Biochemist: How does the starting design, a 70-residue minibinder, sit on its target, a DUF4325 domain-containing protein from Caulobacteraceae?

Target: MLEISVARDFSRFPFGRYPDHGPYSGQRFRDEFMVPRLKEGSLTVDLDGARGLAPSFLEEAFGGLVRLGFDLATLRARLTIVCEADPSRVDEAWAYIVSADGRVAS

Starting design: SEEQVAGLSEEEKLEIIRRGMPRVRRAIRESEDPELVAMLRFSHGRFIKLLEAGDYKQVAAQLVDLAYFI

Predicted structure:
């Protein structure tokens, strides 16, 4: 099982959806950190310590997994999201995944 | 985010910009965290370019996102 911390391994201040929004965008976190690990197996993503976690960052990082072709069943089996300080962020991240899955009509 | 400002009038978007731009500048001036300052300086420079191009929606959208930090 692989683990990554947004705050420790990526940025304490993740921001924006695309790389031209900033150096620590949701697209970059998805492509460079989450996708390679999800292809290897199970992954835990820890959101604690990262500030902001704006909808644009979370939606691109997590909803964007579905747009890249990870189906919901695979993500439920392999992806764990934790945020001890604010569990509602976990619910929000999963809501973006579920919403993106509905839009691709899978 | 763009979704959060999509239904706003031009006047509402301009108000977000009027209030938000000084907050970004103040945060750059006052923050002791070099990682946050670097991110804010990047964003502020981009906002100036977007405003010059007339893209008020994008600046307002990103200022709403930045409020999570400042």
């Amino acid at each position: 099982m692989l683990e990554i911390s947004v705050a420790r391994d990526f940025s304490r201040f993740p921001f924006g959806r695309y790389p031209d929004h900033g150096p620590y965008s949701g697209q970059r976190f998805r492509d460079e950190f989450m996708v390679p690990r999800l292809k290897e197996g199970s992954l835990t993503v820890d959101l604690d310590g990262a500030r902001g976690l704006a909808p644009s960052f979370l939606e691109e990082a997590f909803g964007g997994l579905v747009r890249l072709g990870f189906d919901l069943a695979t993500l439920r089996a392999r992806l764990t999201i934790v945020c001890e300080a604010d569990p509602s962020r976990v619910d929000e991240a999963w809501a973006y995944i579920v919403s993106a899955d509905g839009r691709v009509a899978s | 985010s763009e979704e959060q400002v999509a239904g706003l009038s031009e006047e509402e978007k301009l108000e977000i910009i009027r209030r938000g731009m000084p907050r970004v500048r103040r945060a750059i001036r006052e923050s002791e965290d070099p990682e946050l300052v670097a991110m804010l300086r990047f964003s502020h420079g981009r906002f100036i370019k977007l405003l010059e191009a007339g893209d008020y929606k994008q600046v307002a959208a990103q200022l709403v996102d930045l409020a999570y930090f400042i």

Structural biologist: Every structure and outcome here is a prediction, with no binding measurements behind it. The binder mainly uses helices 3 and 4. Its Leu36, Met39, Leu66 and Phe69 gather around two target loop residues, Phe13 and Phe15. Around this nonpolar center, binder Asp33 and Glu35 pair with target Arg12, binder Arg46 pairs with target Asp20, and binder Asp65 hydrogen-bonds to target Ser56.

Biochemist: What does Gln4→Val/Asp33→Phe do to the binder?

Structural biologist: It ranks about the same, so the start remains the incumbent. Position 4, in helix 1, loses only a glancing contact. In its loop, Phe33 still lies against target Phe13 but gives up the salt bridge to target Arg12. That pairing may be dispensable, perhaps because binder Glu35 offers another.

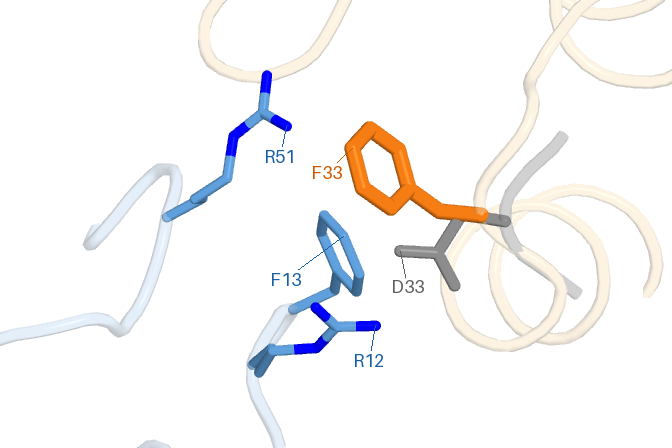
Asp33→Phe, with the old side chain gray, the new one orange, and target Arg12, Phe13 and Arg51 blue. Here and below, any dashes link polar atoms that lie close in one sampled model; the text counts only contacts that most of the models share.

Biochemist: And Met39→Leu, in helix 3?

Structural biologist: This mutant ranks better and becomes the incumbent. Both side chains rest on target Phe15, so the contacts don't explain the gain. Leucine is less flexible and may settle against the ring at a lower cost.

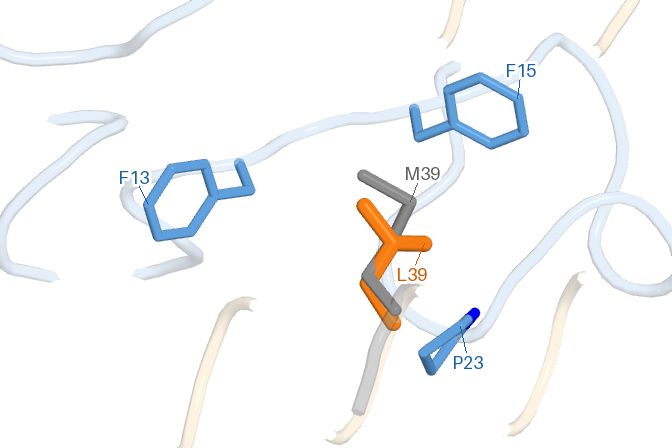
Met39→Leu beside target Phe13, Phe15 and Pro23.

Biochemist: What about Lys57→Arg, in helix 4?

Structural biologist: The ranking hardly moves, and Lys57 stays. Both residues are positively charged, and neither makes lasting contact with the target.

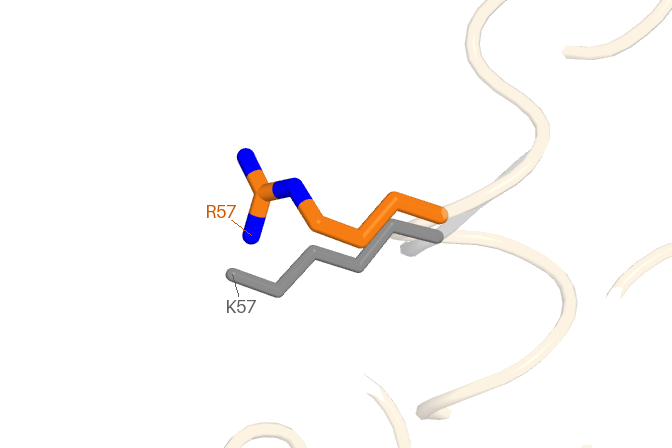
Lys57→Arg, with no target residue near enough to be drawn.

Biochemist: And its neighbor, Gln58→Asn?

Structural biologist: It ranks level with the incumbent and is not kept. Either amide only grazes target His21, so shortening the side chain seems to matter little.

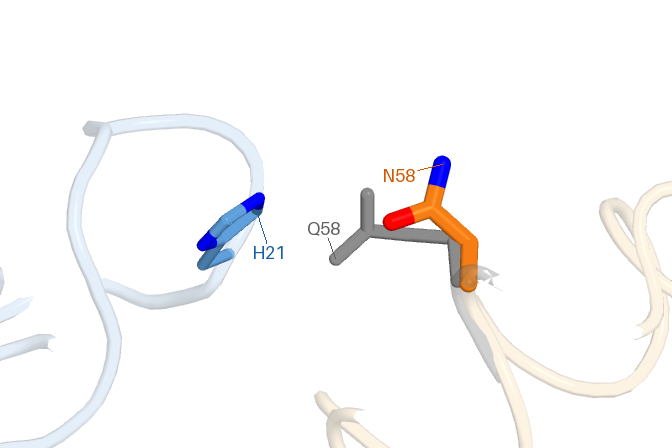
Gln58→Asn near target His21.

Biochemist: How does Ser43→Val fare, in helix 3?

Structural biologist: It ranks better and is carried forward. Serine only brushes target Phe15 and His21, whereas valine packs against that phenylalanine. Exchanging a small polar side chain for a branched hydrocarbon probably fills out the nonpolar surface around the ring.

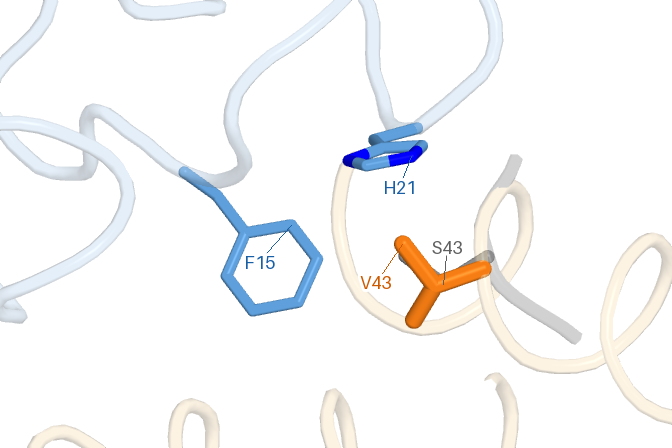
Ser43→Val with target Phe15 and His21.

Biochemist: What happens with Tyr68→Gly/Phe69→Ile, at the end of helix 4?

Structural biologist: The pair ranks better, giving a new incumbent. Tyr68 lies across target Gly52, Ala54 and Pro55, while glycine scarcely reaches the target. Phe69 contacts target Phe13, Phe15, Arg51 and Gly52; isoleucine keeps the packing with Phe13 and Gly52 and has a backbone hydrogen bond to Arg51. Less bulk may suit this stretch of target loop, but neither replacement can be credited alone.

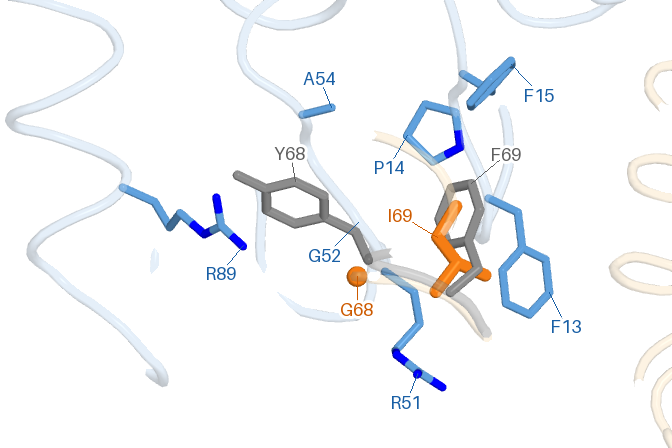
Tyr68→Gly/Phe69→Ile among target residues including Phe13, Phe15, Arg51 and Gly52.

Biochemist: And Arg19→Glu/Gly68→Arg?

Structural biologist: There is no real change in rank, so neither is adopted. Position 19, in helix 2, has no stable contact either way. Arg68 meets target Gly52 and Ala54 and hydrogen-bonds to the Gly52 backbone, but it also approaches target Arg89. Repulsion between the positive charges may cancel the added contacts.

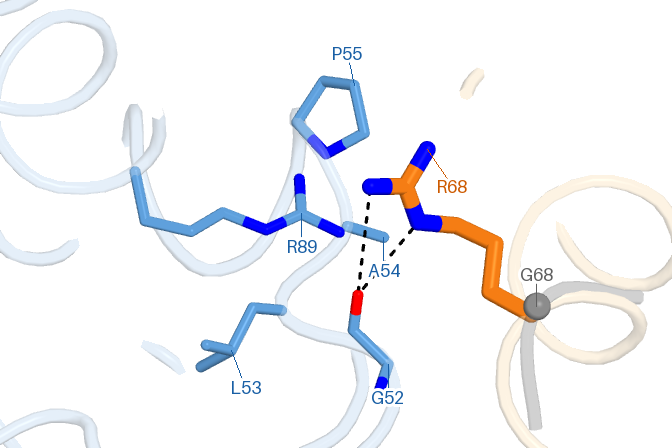
Gly68→Arg with target Gly52, Ala54, Pro55 and Arg89.

Biochemist: What comes of Leu36→Ile/Leu39→Met, both in helix 3?

Structural biologist: That mutant ranks far worse, and both leucines stay. Ile36 still touches target Phe13, and Met39 touches target Phe15 and now Pro23, so the contacts leave the drop unexplained. Isoleucine branches close to the backbone and may fit this helix poorly, though the mutant also undoes the earlier gain at 39.

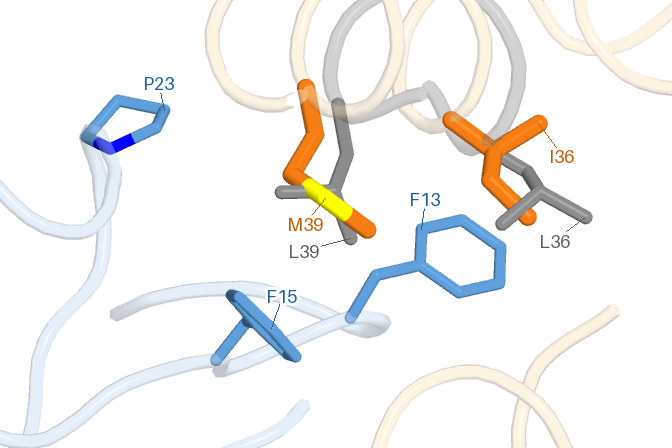
Leu36→Ile/Leu39→Met beside target Phe13, Phe15 and Pro23.

Biochemist: How about Arg46→Leu/Asp65→Tyr, in helices 3 and 4?

Structural biologist: It ranks far worse than the incumbent and is dropped. Leu46 keeps contact with target His21 but loses arginine's packing and hydrogen bond with target Asp20. Tyr65 lies on target Ala54 and Pro55, giving up contact with target Phe15 and the hydrogen bond to Ser56. Binder Gln62 also loses its hydrogen bond to target His21. The combined loss of polar links is a plausible cause.

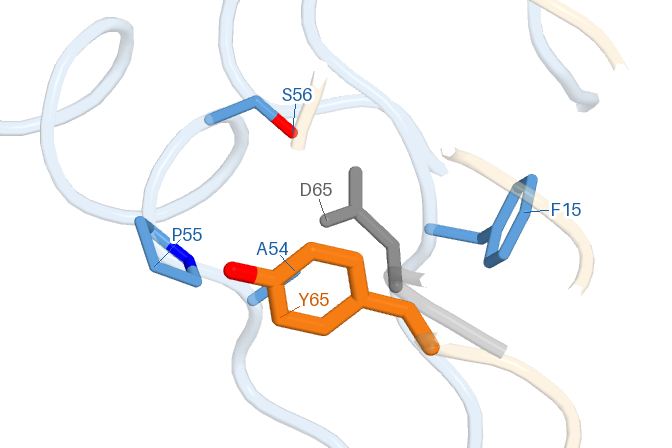
Asp65→Tyr with target Phe15, Ala54, Pro55 and Ser56.

Biochemist: And Leu36→Met/Leu39→Tyr?

Structural biologist: This one ranks far worse, leaving the incumbent in place. The leucines cover target Phe13 and Phe15, but the mutant cannot be placed reliably on the target, so there are no new contacts to interpret.

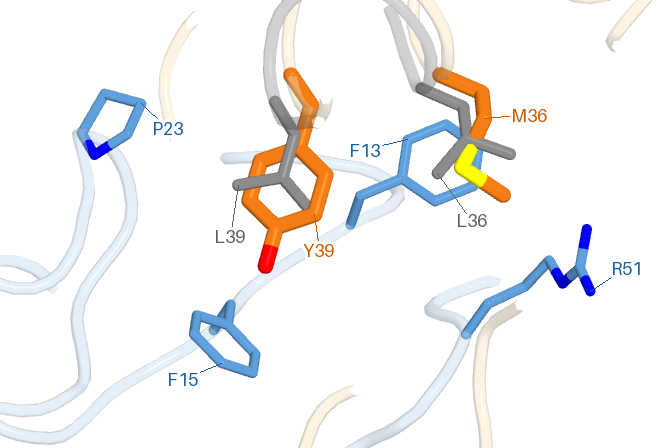
Leu36→Met/Leu39→Tyr with target Phe13, Phe15, Pro23 and Arg51.

Biochemist: What does Leu39→Phe do by itself?

Structural biologist: It ranks far worse, so Leu39 remains. The ring reaches target Phe13 as well as Phe15, and binder Ile69 gains packing with target Arg51. However, binder Asp33 comes away from target Phe13, and binder Glu35 loses its hydrogen bonds to target Ser11 and the Arg12 backbone. An aromatic ring here probably crowds the neighboring loop, which would also fit the tyrosine result.

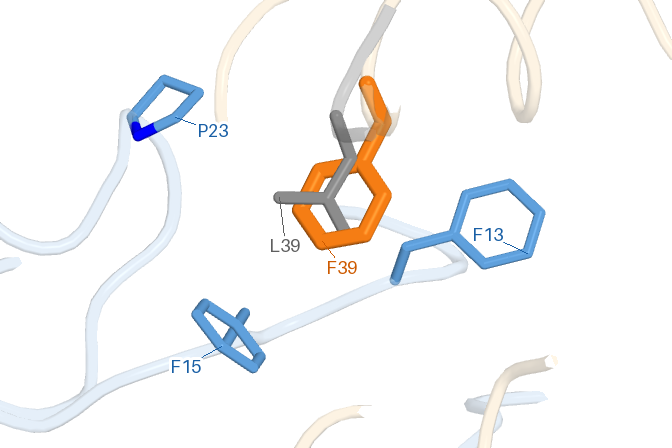
Leu39→Phe beside target Phe13, Phe15 and Pro23.

Biochemist: How does Leu39→Met/Asp65→Glu compare?

Structural biologist: It ranks better, and both replacements enter the incumbent. Met39 touches target Pro23 in addition to Phe15. Glu65 leaves target Phe15 to lie along Ala54, Pro55 and Ser56, keeping the hydrogen bond to that serine and adding one to its backbone. Binder Ile69 shifts from target Phe13 to Phe15. Glutamate's extra reach may suit the start of this target helix, and methionine earlier ranks worse than leucine, but Glu65 is not tested alone, so the gain belongs to the pair.

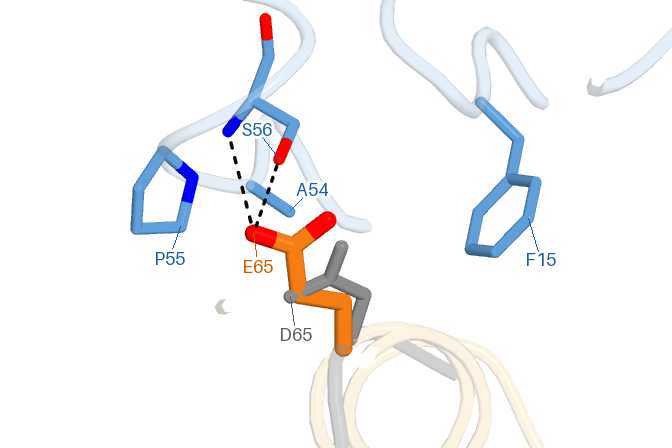
Asp65→Glu with target Phe15, Ala54, Pro55 and Ser56.

Biochemist: And Phe42→Ser/Leu66→Phe, in helices 3 and 4?

Structural biologist: Together they rank far worse, and neither is kept. Phe42 spans target His21, Gly22 and Pro23, while serine reaches only the proline. Phe66 still meets target Phe15, but binder Met39 moves from target Phe15 and Pro23 to Phe13, and binder Gln62 trades its hydrogen bond with target His21 for simple packing. The cause could be lost coverage at 42, crowding at 66, or both.

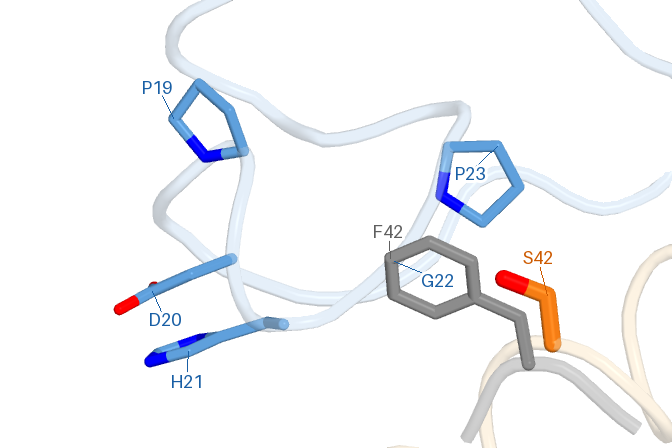
Phe42→Ser with the target stretch from Pro19 to Pro23.

Biochemist: What about Ser1→Tyr, at the amino terminus?

Structural biologist: It ranks worse, so Ser1 stays. Serine skims target Pro55, whereas tyrosine skims target Arg17, and binder Glu65 loses its packing against target Ser56. Such faint contacts at position 1 explain little, and the effect may be indirect.

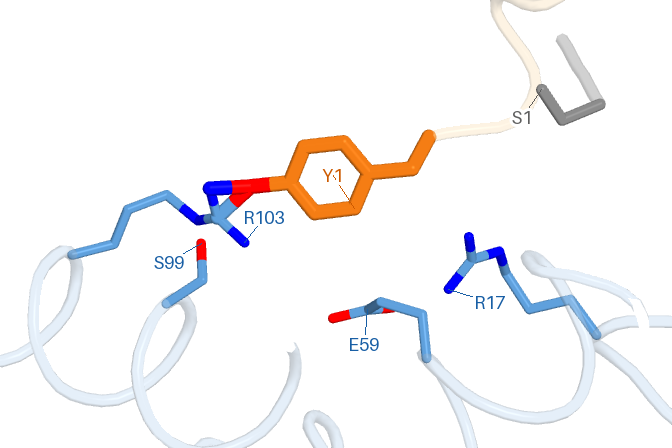
Ser1→Tyr, with the old binder laid onto the new pose, near target Arg17, Glu59, Ser99 and Arg103.

Biochemist: And Arg46→Phe?

Structural biologist: The mutant ranks about even with the incumbent, which keeps Arg46. Phenylalanine loses the salt bridge and hydrogen bond to target Asp20 but still lies against Asp20 and His21, and binder Gln62 gains packing with that histidine. Covering this patch can apparently make up for the lost charge pair.

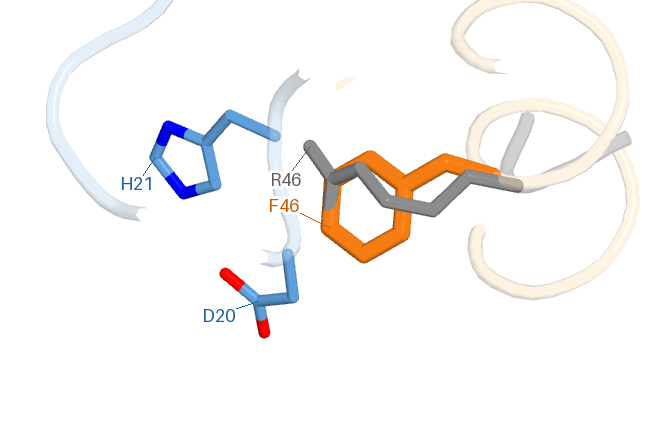
Arg46→Phe beside target Asp20 and His21.

Biochemist: How does Gln58→Met do?

Structural biologist: Its rank is essentially unchanged, and Gln58 is retained. In this incumbent the glutamine hydrogen-bonds to target His21, which methionine only brushes, so that bond seems to contribute little.

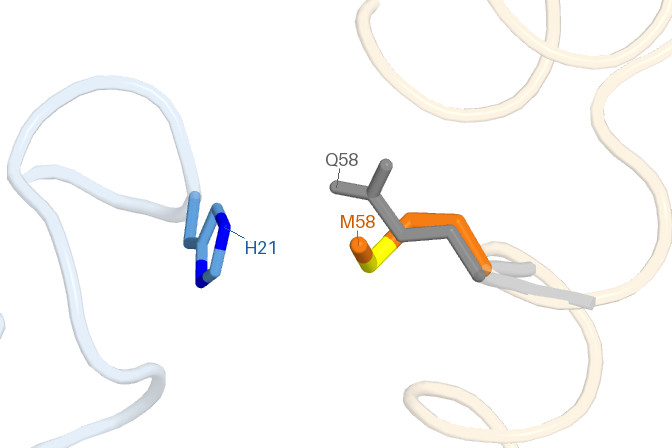
Gln58→Met near target His21.

Biochemist: Which design is best overall?

Structural biologist: The one carrying Ser43→Val/Asp65→Glu/Tyr68→Gly/Phe69→Ile, with position 39 back at methionine. It ranks far better than the start, and its interface is predicted with confidence.

Its sequence is: SEEQVAGLSEEEKLEIIRRGMPRVRRAIRESEDPELVAMLRFVHGRFIKLLEAGDYKQVAAQLVELAGII

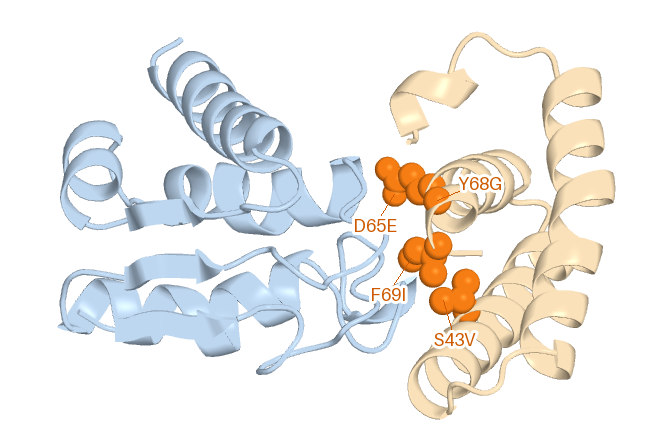
The whole final complex, with the target pale blue, the binder pale orange, and side chains that differ from the start as orange spheres.

Biochemist: So what does this target want from a binder?

Structural biologist: The predictions favor medium-sized nonpolar side chains around target Phe13 and Phe15: binder Leu36, leucine or methionine at 39, Val43, Leu66 and Ile69, the last alongside Gly68. Beside them, binder Phe42 covers target His21 to Pro23, and position 46 takes a large side chain, arginine or phenylalanine, against target Asp20 and His21. At the rim, the favored design has hydrogen bonds from binder Glu35 to target Ser11 and Arg12, from Gln62 to target His21, and from Glu65 to target Ser56.

The predictions argue against an aromatic ring at binder position 39 and tyrosine at position 1. They also disfavor Leu36→Ile/Leu39→Met, Arg46→Leu/Asp65→Tyr and Phe42→Ser/Leu66→Phe, each judged only as a pair. Overall, they favor a close fit around the target's two phenylalanines, without bulk that disturbs the surrounding hydrogen bonds.